Scientist: The target is a Trm112 family protein from Pirellulaceae, possibly one domain of it: MIDEKLLKWVRCPITGQNLHPADDSLLTALNEKISAGDLRDRSDQLVGESLQGGLVSENAEYLYPVRGGIPSLVADAAIELGD
The binder to improve is a 94-residue minibinder, and this is the first parent: SRKELMEVKQSLPSALLNRIDDVDISDGNKEEFKAKLRILFNQLVNDPRVRAHMVIDEFAKVVKGKVPKKIEKDIVKMVSYFFKTIEFIIDLNN

Predicted starting complex, target first:
């Protein structure tokens, strides 16, 4: 579970936008893709570990994984949220 | 403030150490890796000449050959993203 105080001190490393916690429906959808081996990050590597949470950019383009309360605020770790 | 940022930064190393405790490796390796991570984290946050790639490389040397290869890759990746995240937070709020 991420410390919400962190949100004021961080920005999207790609766009500079503010970040907000992902809702449960998004996490469920992504975790289903992860379990199916169908989700890749921006480094084109399979995301193999389920998401405990995520930080979503304001424009809803990117999600940064949160695992064990630690966000991965690295462009390579971002998950593109598109259709 | 700076007080709030310090409180947030103090919680992140503990969270990383907890993730190491959950890895399926010997207690001896867990203690060794955690001890090194504490040292490297302090170097990264206290010395402006220290960058994430330096502490990542140093940690990778400690892990090499001590655990199965898949576990080695998983731990080094987790720690790499942690240190790069810390560096990003430092640079952003410098």
Where on the target does it sit?

Colleague: On a patch made from two helical stretches and the loops beside them. Target residues Lys5, Leu6, Lys8 and Trp9 lie on one helix, with Val10, Arg11, Cys12 and Pro13 in the loop that follows. Arg67 through Val74 form a second loop, leading to Asp76 and Ala77. Glu49 stands at the edge. So the surface is largely greasy, with charges around it.

Scientist: And which parts of the binder meet it?

Colleague: Helices 1 and 4. On helix 1, Glu4 pairs with target Lys8, Leu5 rests on Trp9, Val8 covers Lys5 and Leu6, Ala15 and Leu16 meet Ile70, and Arg19 forms a salt bridge with Glu49 while lying over Arg67 and Gly68. On helix 4, Tyr81 touches Ser72 and Ala77, Phe82 meets Ile70, Thr85 hydrogen-bonds to the backbone of Pro71 and Leu73, Phe88 covers Arg11, Pro13 and Leu73, Leu92 sits on Val10 and Arg11, and Asn93 bonds to the backbone of Trp9. All of this is modelled: the structures are computed, and every shift in binding is a prediction, not a measurement.

Scientist: Start with helix 1. Does the Q10E variant bind the target less well than the parent?

Colleague: Yes, far less well, by prediction. Gln10 has no steady contact with the target, and the mutant has no reliably predicted placement. The substitution adds a negative charge, but the contacts don't show why that should cost so much. The parent stays.

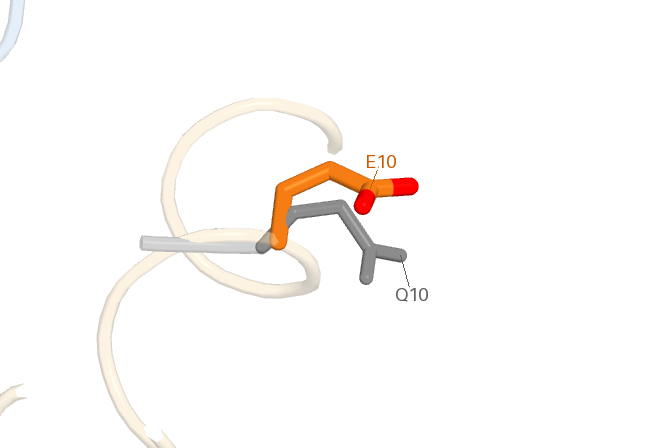
Q10E, with the old side chain gray and the new one orange; target residues are blue in these close-ups, but none is near enough to be drawn here. Only one of the repeated predictions is pictured each time, with dashes for its possible hydrogen bonds; some don't hold up in repeat predictions, and the text doesn't count them.

Scientist: True or false: L12F/Y81E, one substitution on each helix, makes a weaker binder.

Colleague: True; it is predicted to be much weaker. Leu12 only grazes target Gly69 and Ile70, while Phe12 reaches Leu6 instead, and Val8 loses its own contact with Leu6. Glu81 trades tyrosine's contacts with Ser72 and Ala77 for a hydrogen bond to Ser72. Losing the aromatic ring may hurt, but the pair can't be separated here. The parent is unchanged.

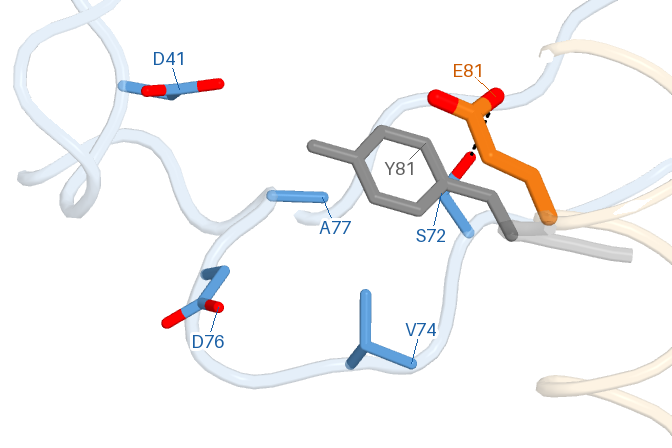
Y81E beside target residues Asp41, Ser72, Val74, Asp76 and Ala77.

Scientist: Before I put L12E/L92I on the order sheet, tell me: does it hurt binding?

Colleague: Yes, the predicted binding suffers badly. Leu12 lies by Gly69 and Ile70, and Leu92 covers Val10 and Arg11. Neither replacement is placed with confidence. A charge at 12 probably suits those greasy surroundings poorly, though the isoleucine could share the blame. The parent holds.

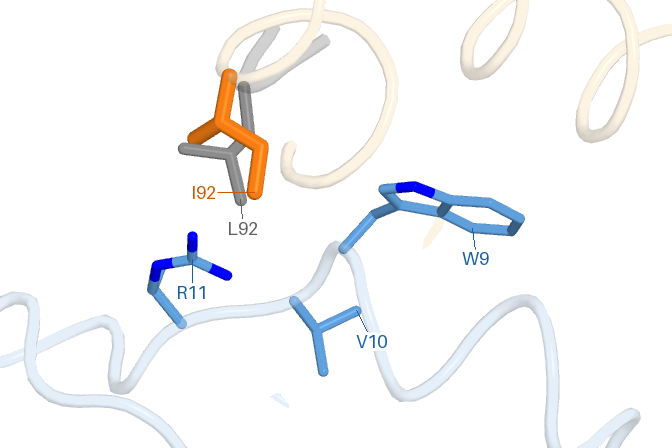
L92I beside target residues Trp9, Val10 and Arg11.

Scientist: Evaluate how L92F, on its own, affects this binder compared with the parent.

Colleague: It probably underperforms by a wide margin. Phe92 still touches Arg11 and picks up Trp9, but gives up Val10. Further off, Arg19 loses its contacts with Arg67 and Gly68, while Thr85 gains one with Pro71. The ring may simply be too bulky for leucine's place. The parent remains.

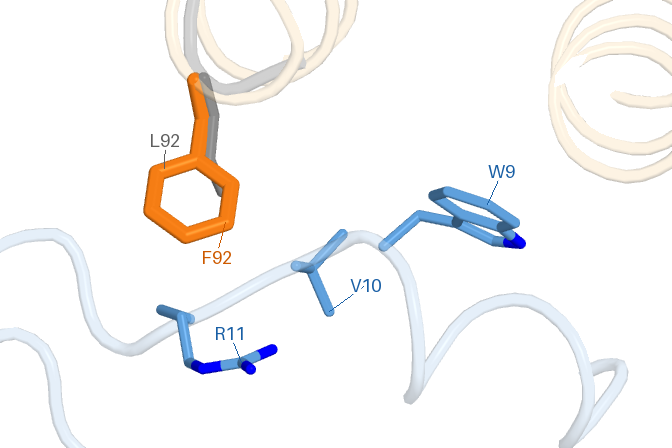
L92F beside target residues Trp9, Val10 and Arg11.

Scientist: quick q: does T85A/N93A make the binder bind better?

Colleague: No, it's predicted to bind far worse. In the parent, Thr85 bonds to the backbone of Pro71 and Leu73, and Asn93 to that of Trp9. Alanine's side chain can't form hydrogen bonds, so both links go, and the mutant's pose is uncertain. That loss is a likely cause, but how it divides between the two positions is unknown. Neither substitution is kept.

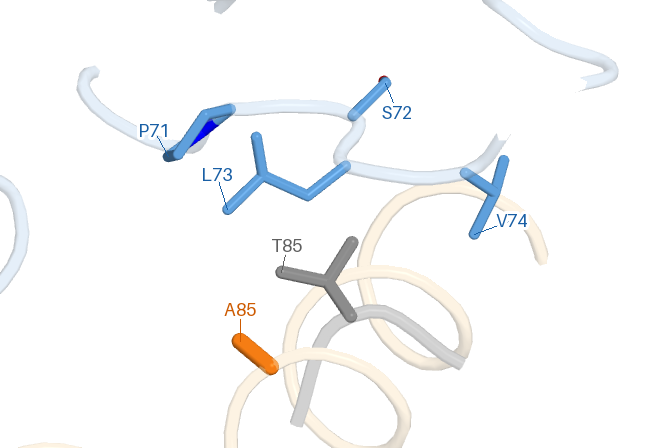
T85A beside target residues Pro71, Ser72, Leu73 and Val74.

Scientist: Would R19Y/F88M likely compromise the hold on the target?

Colleague: Unlikely; the predicted hold stays about the same. Tyr19 loses the salt bridge with Glu49 and the contacts with Arg67 and Gly68. Met88 keeps Arg11 and Leu73 but swaps Pro13 for Val10. Ala15 and Thr85 lose contacts too, yet Glu7 now reaches Lys5, Val8 reaches Trp9 and Ser11 bonds to Asp3. Perhaps the gains offset the losses. With no clear advantage, the parent stays.

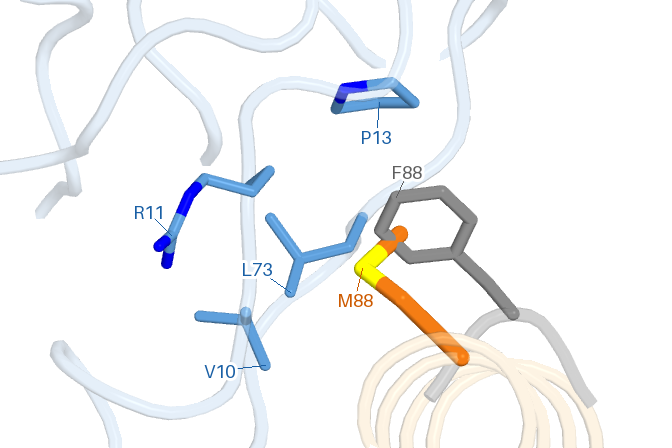
F88M beside target residues Val10, Arg11, Pro13 and Leu73.

Scientist: Does the Y81F variant bind the target less well than the parent?

Colleague: Yes, far less well in the predictions. The substitution removes only a hydroxyl, yet the variant has no dependable pose, so its contacts with Ser72 and Ala77 can't be confirmed. Tyrosine's extra polarity may matter here, although the parent shows no hydrogen bond from it. Tyr81 is retained.

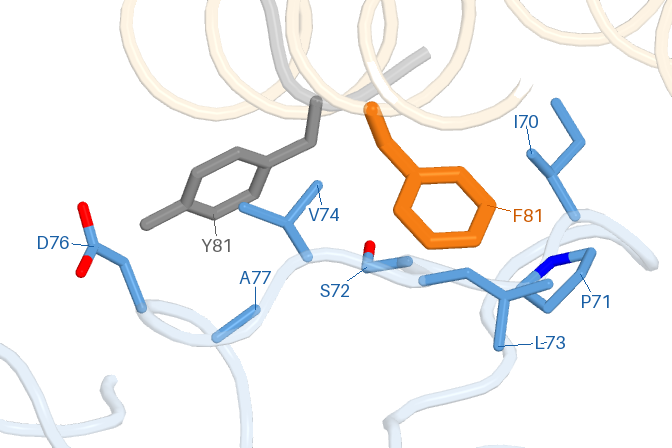
Y81F, laid onto the earlier design's pose, beside target residues Ile70, Pro71, Ser72, Leu73, Val74, Asp76 and Ala77.

Scientist: True or false: L12K/Y81F makes the binder a weaker one.

Colleague: True; much weaker, as modelled. Again there is no trustworthy placement for either new side chain. Lys12 brings a positive charge to a spot near Gly69 and Ile70, which probably doesn't help, but Y81F alone already scores as a large loss, so the lysine's share is unclear. The parent carries on.

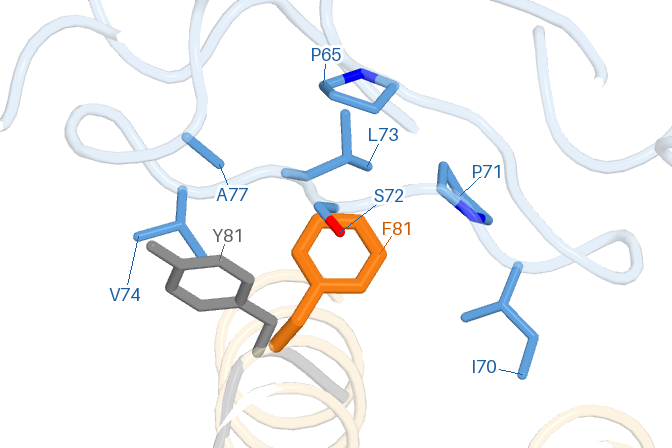
Y81F from the L12K/Y81F mutant, laid onto the earlier design's pose, beside target residues Pro65, Ile70, Pro71, Ser72, Leu73, Val74 and Ala77.

Scientist: Before R19K goes on the order sheet: does it hurt binding?

Colleague: Yes, predicted binding suffers, though less drastically than with Y81F alone. Lys19 keeps the positive charge and the salt bridge with Glu49, but no longer covers Arg67 and Gly68. Lysine's slimmer end may be the reason. Thr85 gains Pro71, which evidently isn't enough. Arg19 stays.

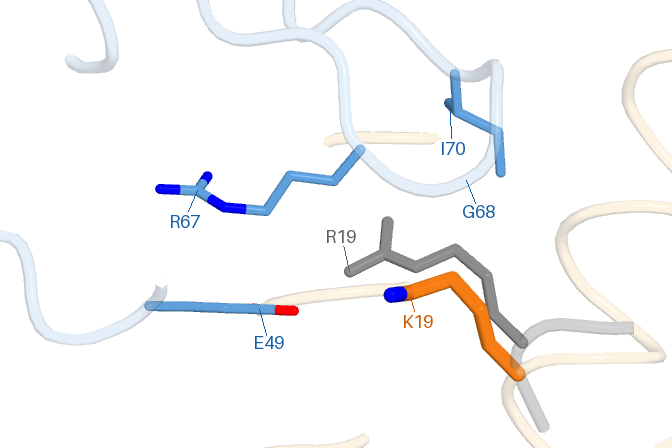
R19K beside target residues Glu49, Arg67, Gly68 and Ile70.

Scientist: Evaluate F82V against the parent.

Colleague: It probably underperforms, and heavily. Val82 still meets Ile70, as Phe82 does, but it is smaller and has no ring, so it likely fills less space there. Arg19 also loses Arg67 and Gly68. The parent keeps its phenylalanine.

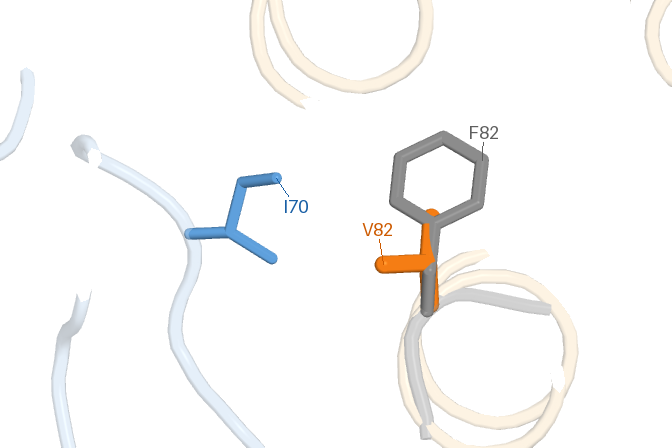
F82V beside target residue Ile70.

Scientist: quick q: does V8L/N93Y make the binder bind better?

Colleague: No, much worse, according to the predictions. Val8 normally covers Lys5 and Leu6, and Asn93 bonds to the backbone of Trp9; neither replacement is confidently placed. Both new side chains are larger, so crowding is possible, but the two effects can't be told apart. Neither is carried forward.

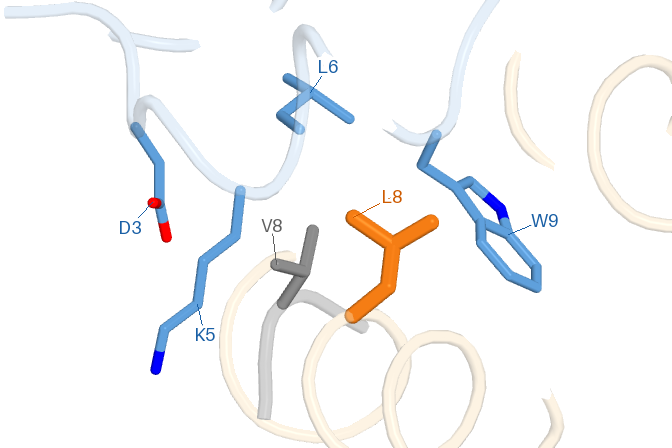
V8L beside target residues Asp3, Lys5, Leu6 and Trp9.

Scientist: Would E7A/Y81F likely compromise the hold?

Colleague: Yes, likely, with a plain predicted loss. Residue 7 has no steady target contact before or after. Phe81 keeps Ser72 and Ala77 and even adds Val74, while Arg19 loses Gly68. So contact alone doesn't rescue the phenylalanine; the missing hydroxyl may still count. The parent is unchanged.

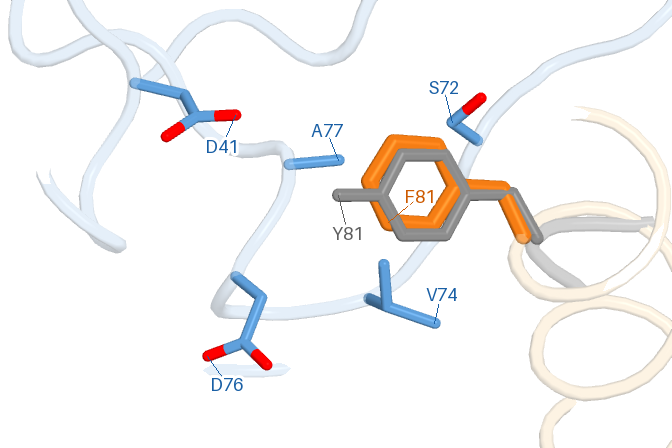
Y81F from the E7A/Y81F mutant, beside target residues Asp41, Ser72, Val74, Asp76 and Ala77.

Scientist: Now A35S/D74K, on helices 2 and 4. Does it bind less well than the parent?

Colleague: No, it is predicted to bind better, by a plain margin. Neither position steadily touches the target, before or after. D74K swaps a negative charge for a positive one, but the contacts don't explain the gain or say which substitution brings it. Both are carried forward, and this mutant becomes the parent.

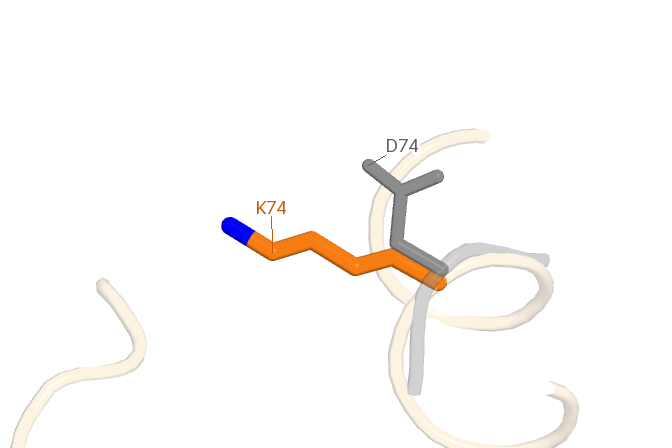
D74K, with no target residue close enough to be drawn.

Scientist: True or false: adding L5R/A15E to that parent weakens it.

Colleague: True; the expected loss is large. Leu5 sits against Trp9, and Arg5 hardly reaches it. Glu15 still meets Ile70, but now with a charged side chain against a greasy one. Either change could plausibly hurt, and nothing here separates them. The parent stays as it is.

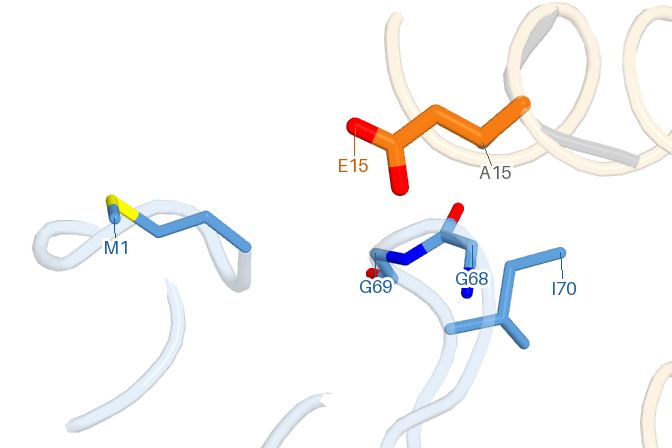
A15E beside target residues Met1, Gly68, Gly69 and Ile70.

Scientist: Before I put L12I on the order sheet, tell me: does it hurt binding?

Colleague: Yes, and badly, if the prediction holds. Leu12's light touch on Gly69 and Ile70 disappears. Isoleucine is just as greasy and the same size, so only the side chain's shape differs, and so slight a contact hardly accounts for so large a drop. Leu12 is kept.

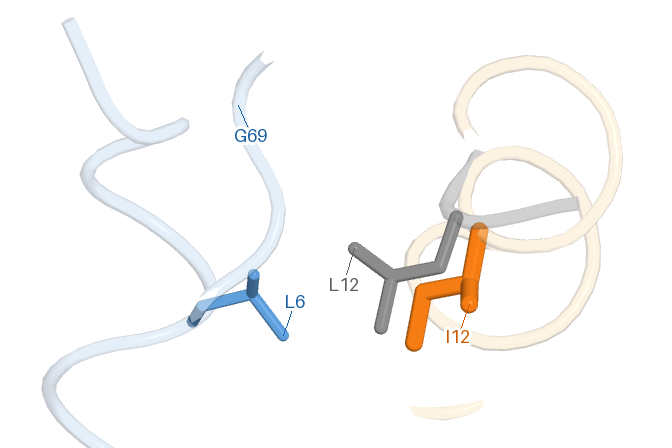
L12I beside target residues Leu6 and Gly69.

Scientist: Evaluate how P13F affects the binder compared with the parent.

Colleague: It probably outperforms the parent by a wide margin. Neither Pro13 nor Phe13 of the binder has a steady target contact. Glu4, on the same helix, gains a contact with Trp9, but that seems too little to explain the size of the gain. P13F joins A35S/D74K in the new parent.

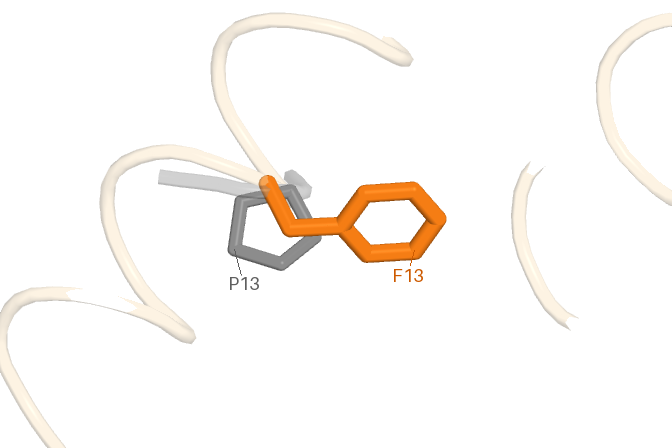
P13F, with no target residue close enough to be drawn.

Scientist: quick q: on that parent, does L5I/F88V improve binding?

Colleague: No, it's predicted to bind worse. Ile5 still rests on Trp9, and Val8 gains Lys5. But Val88 loses Arg11 and Pro13 and only brushes Leu73, where Phe88 covers all three. Valine is probably too small for that job, though L5I may contribute. The parent stands.

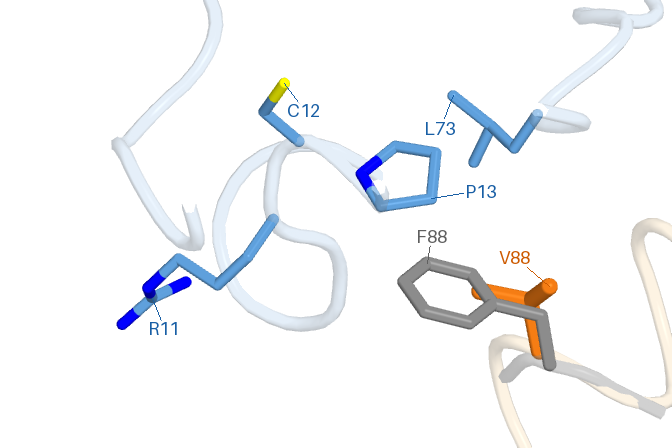
F88V beside target residues Arg11, Cys12, Pro13 and Leu73.

Scientist: Would R19M/K74Y likely compromise the hold?

Colleague: Unlikely; the hold is predicted to stay about the same. Met19 keeps Arg67 and Gly68 but, being uncharged, loses the salt bridge with Glu49. Tyr74 hydrogen-bonds to Glu49 and lies against it, where Lys74 only skims it. One may make up for the other. Neither is adopted.

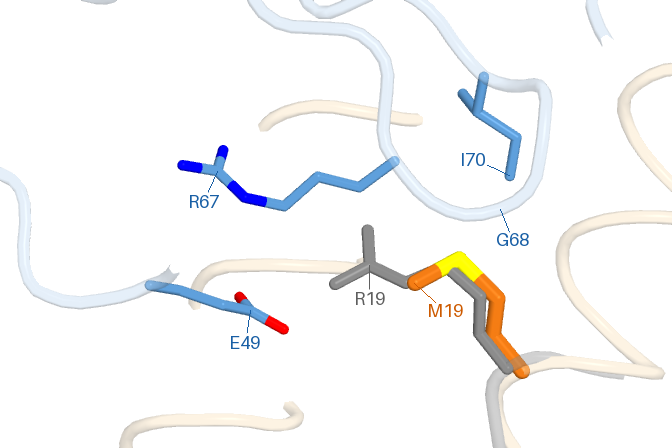
R19M beside target residues Glu49, Arg67, Gly68 and Ile70.

Scientist: So which design comes out on top?

Colleague: The parent carrying A35S, D74K and P13F, predicted to bind far better than the starting design: SRKELMEVKQSLFSALLNRIDDVDISDGNKEEFKSKLRILFNQLVNDPRVRAHMVIDEFAKVVKGKVPKKIEKKIVKMVSYFFKTIEFIIDLNN

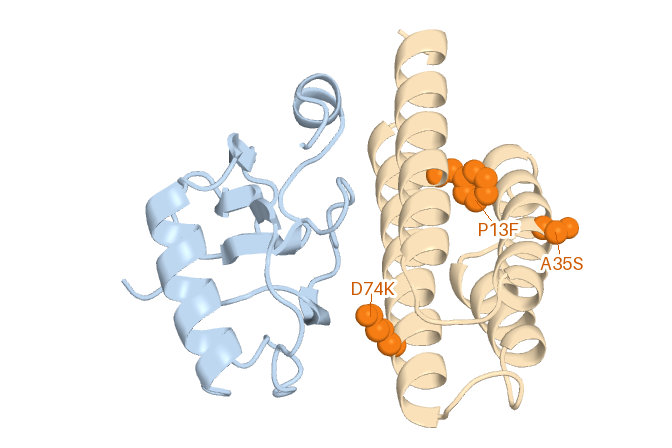
The whole final complex, with the target pale blue, the binder pale orange, and the side chains that differ from the start shown as orange spheres.

Scientist: What does this target want from a binder, then?

Colleague: The predictions favor two helices with greasy side chains of the right size. On helix 4, keep phenylalanine at 82 for Ile70 and leucine at 92 for Val10 and Arg11. At 88, a large greasy side chain looks best for Arg11 and Leu73: methionine is tolerated alongside R19Y, while valine appears in a weaker pair. Keep tyrosine at 81, since phenylalanine loses out alone and in both pairs. Keep Thr85 and Asn93 for their hydrogen bonds to the target's backbone, though they were never tested singly.

On helix 1, leucine at 12 is favored over everything tried, including isoleucine alone. Leu5 against Trp9, Val8 against Lys5 and Leu6, and small Ala15 against Ile70 look worth keeping, on evidence from paired substitutions only. Arginine at 19 beats lysine, yet tyrosine or methionine can hold level when another position changes too, so its salt bridge with Glu49 isn't clearly essential.

Avoid putting charge into the greasy center or trimming its large side chains. And don't ignore positions away from the target: Q10E is costly, while P13F and the A35S/D74K pair help, for reasons the contacts leave open.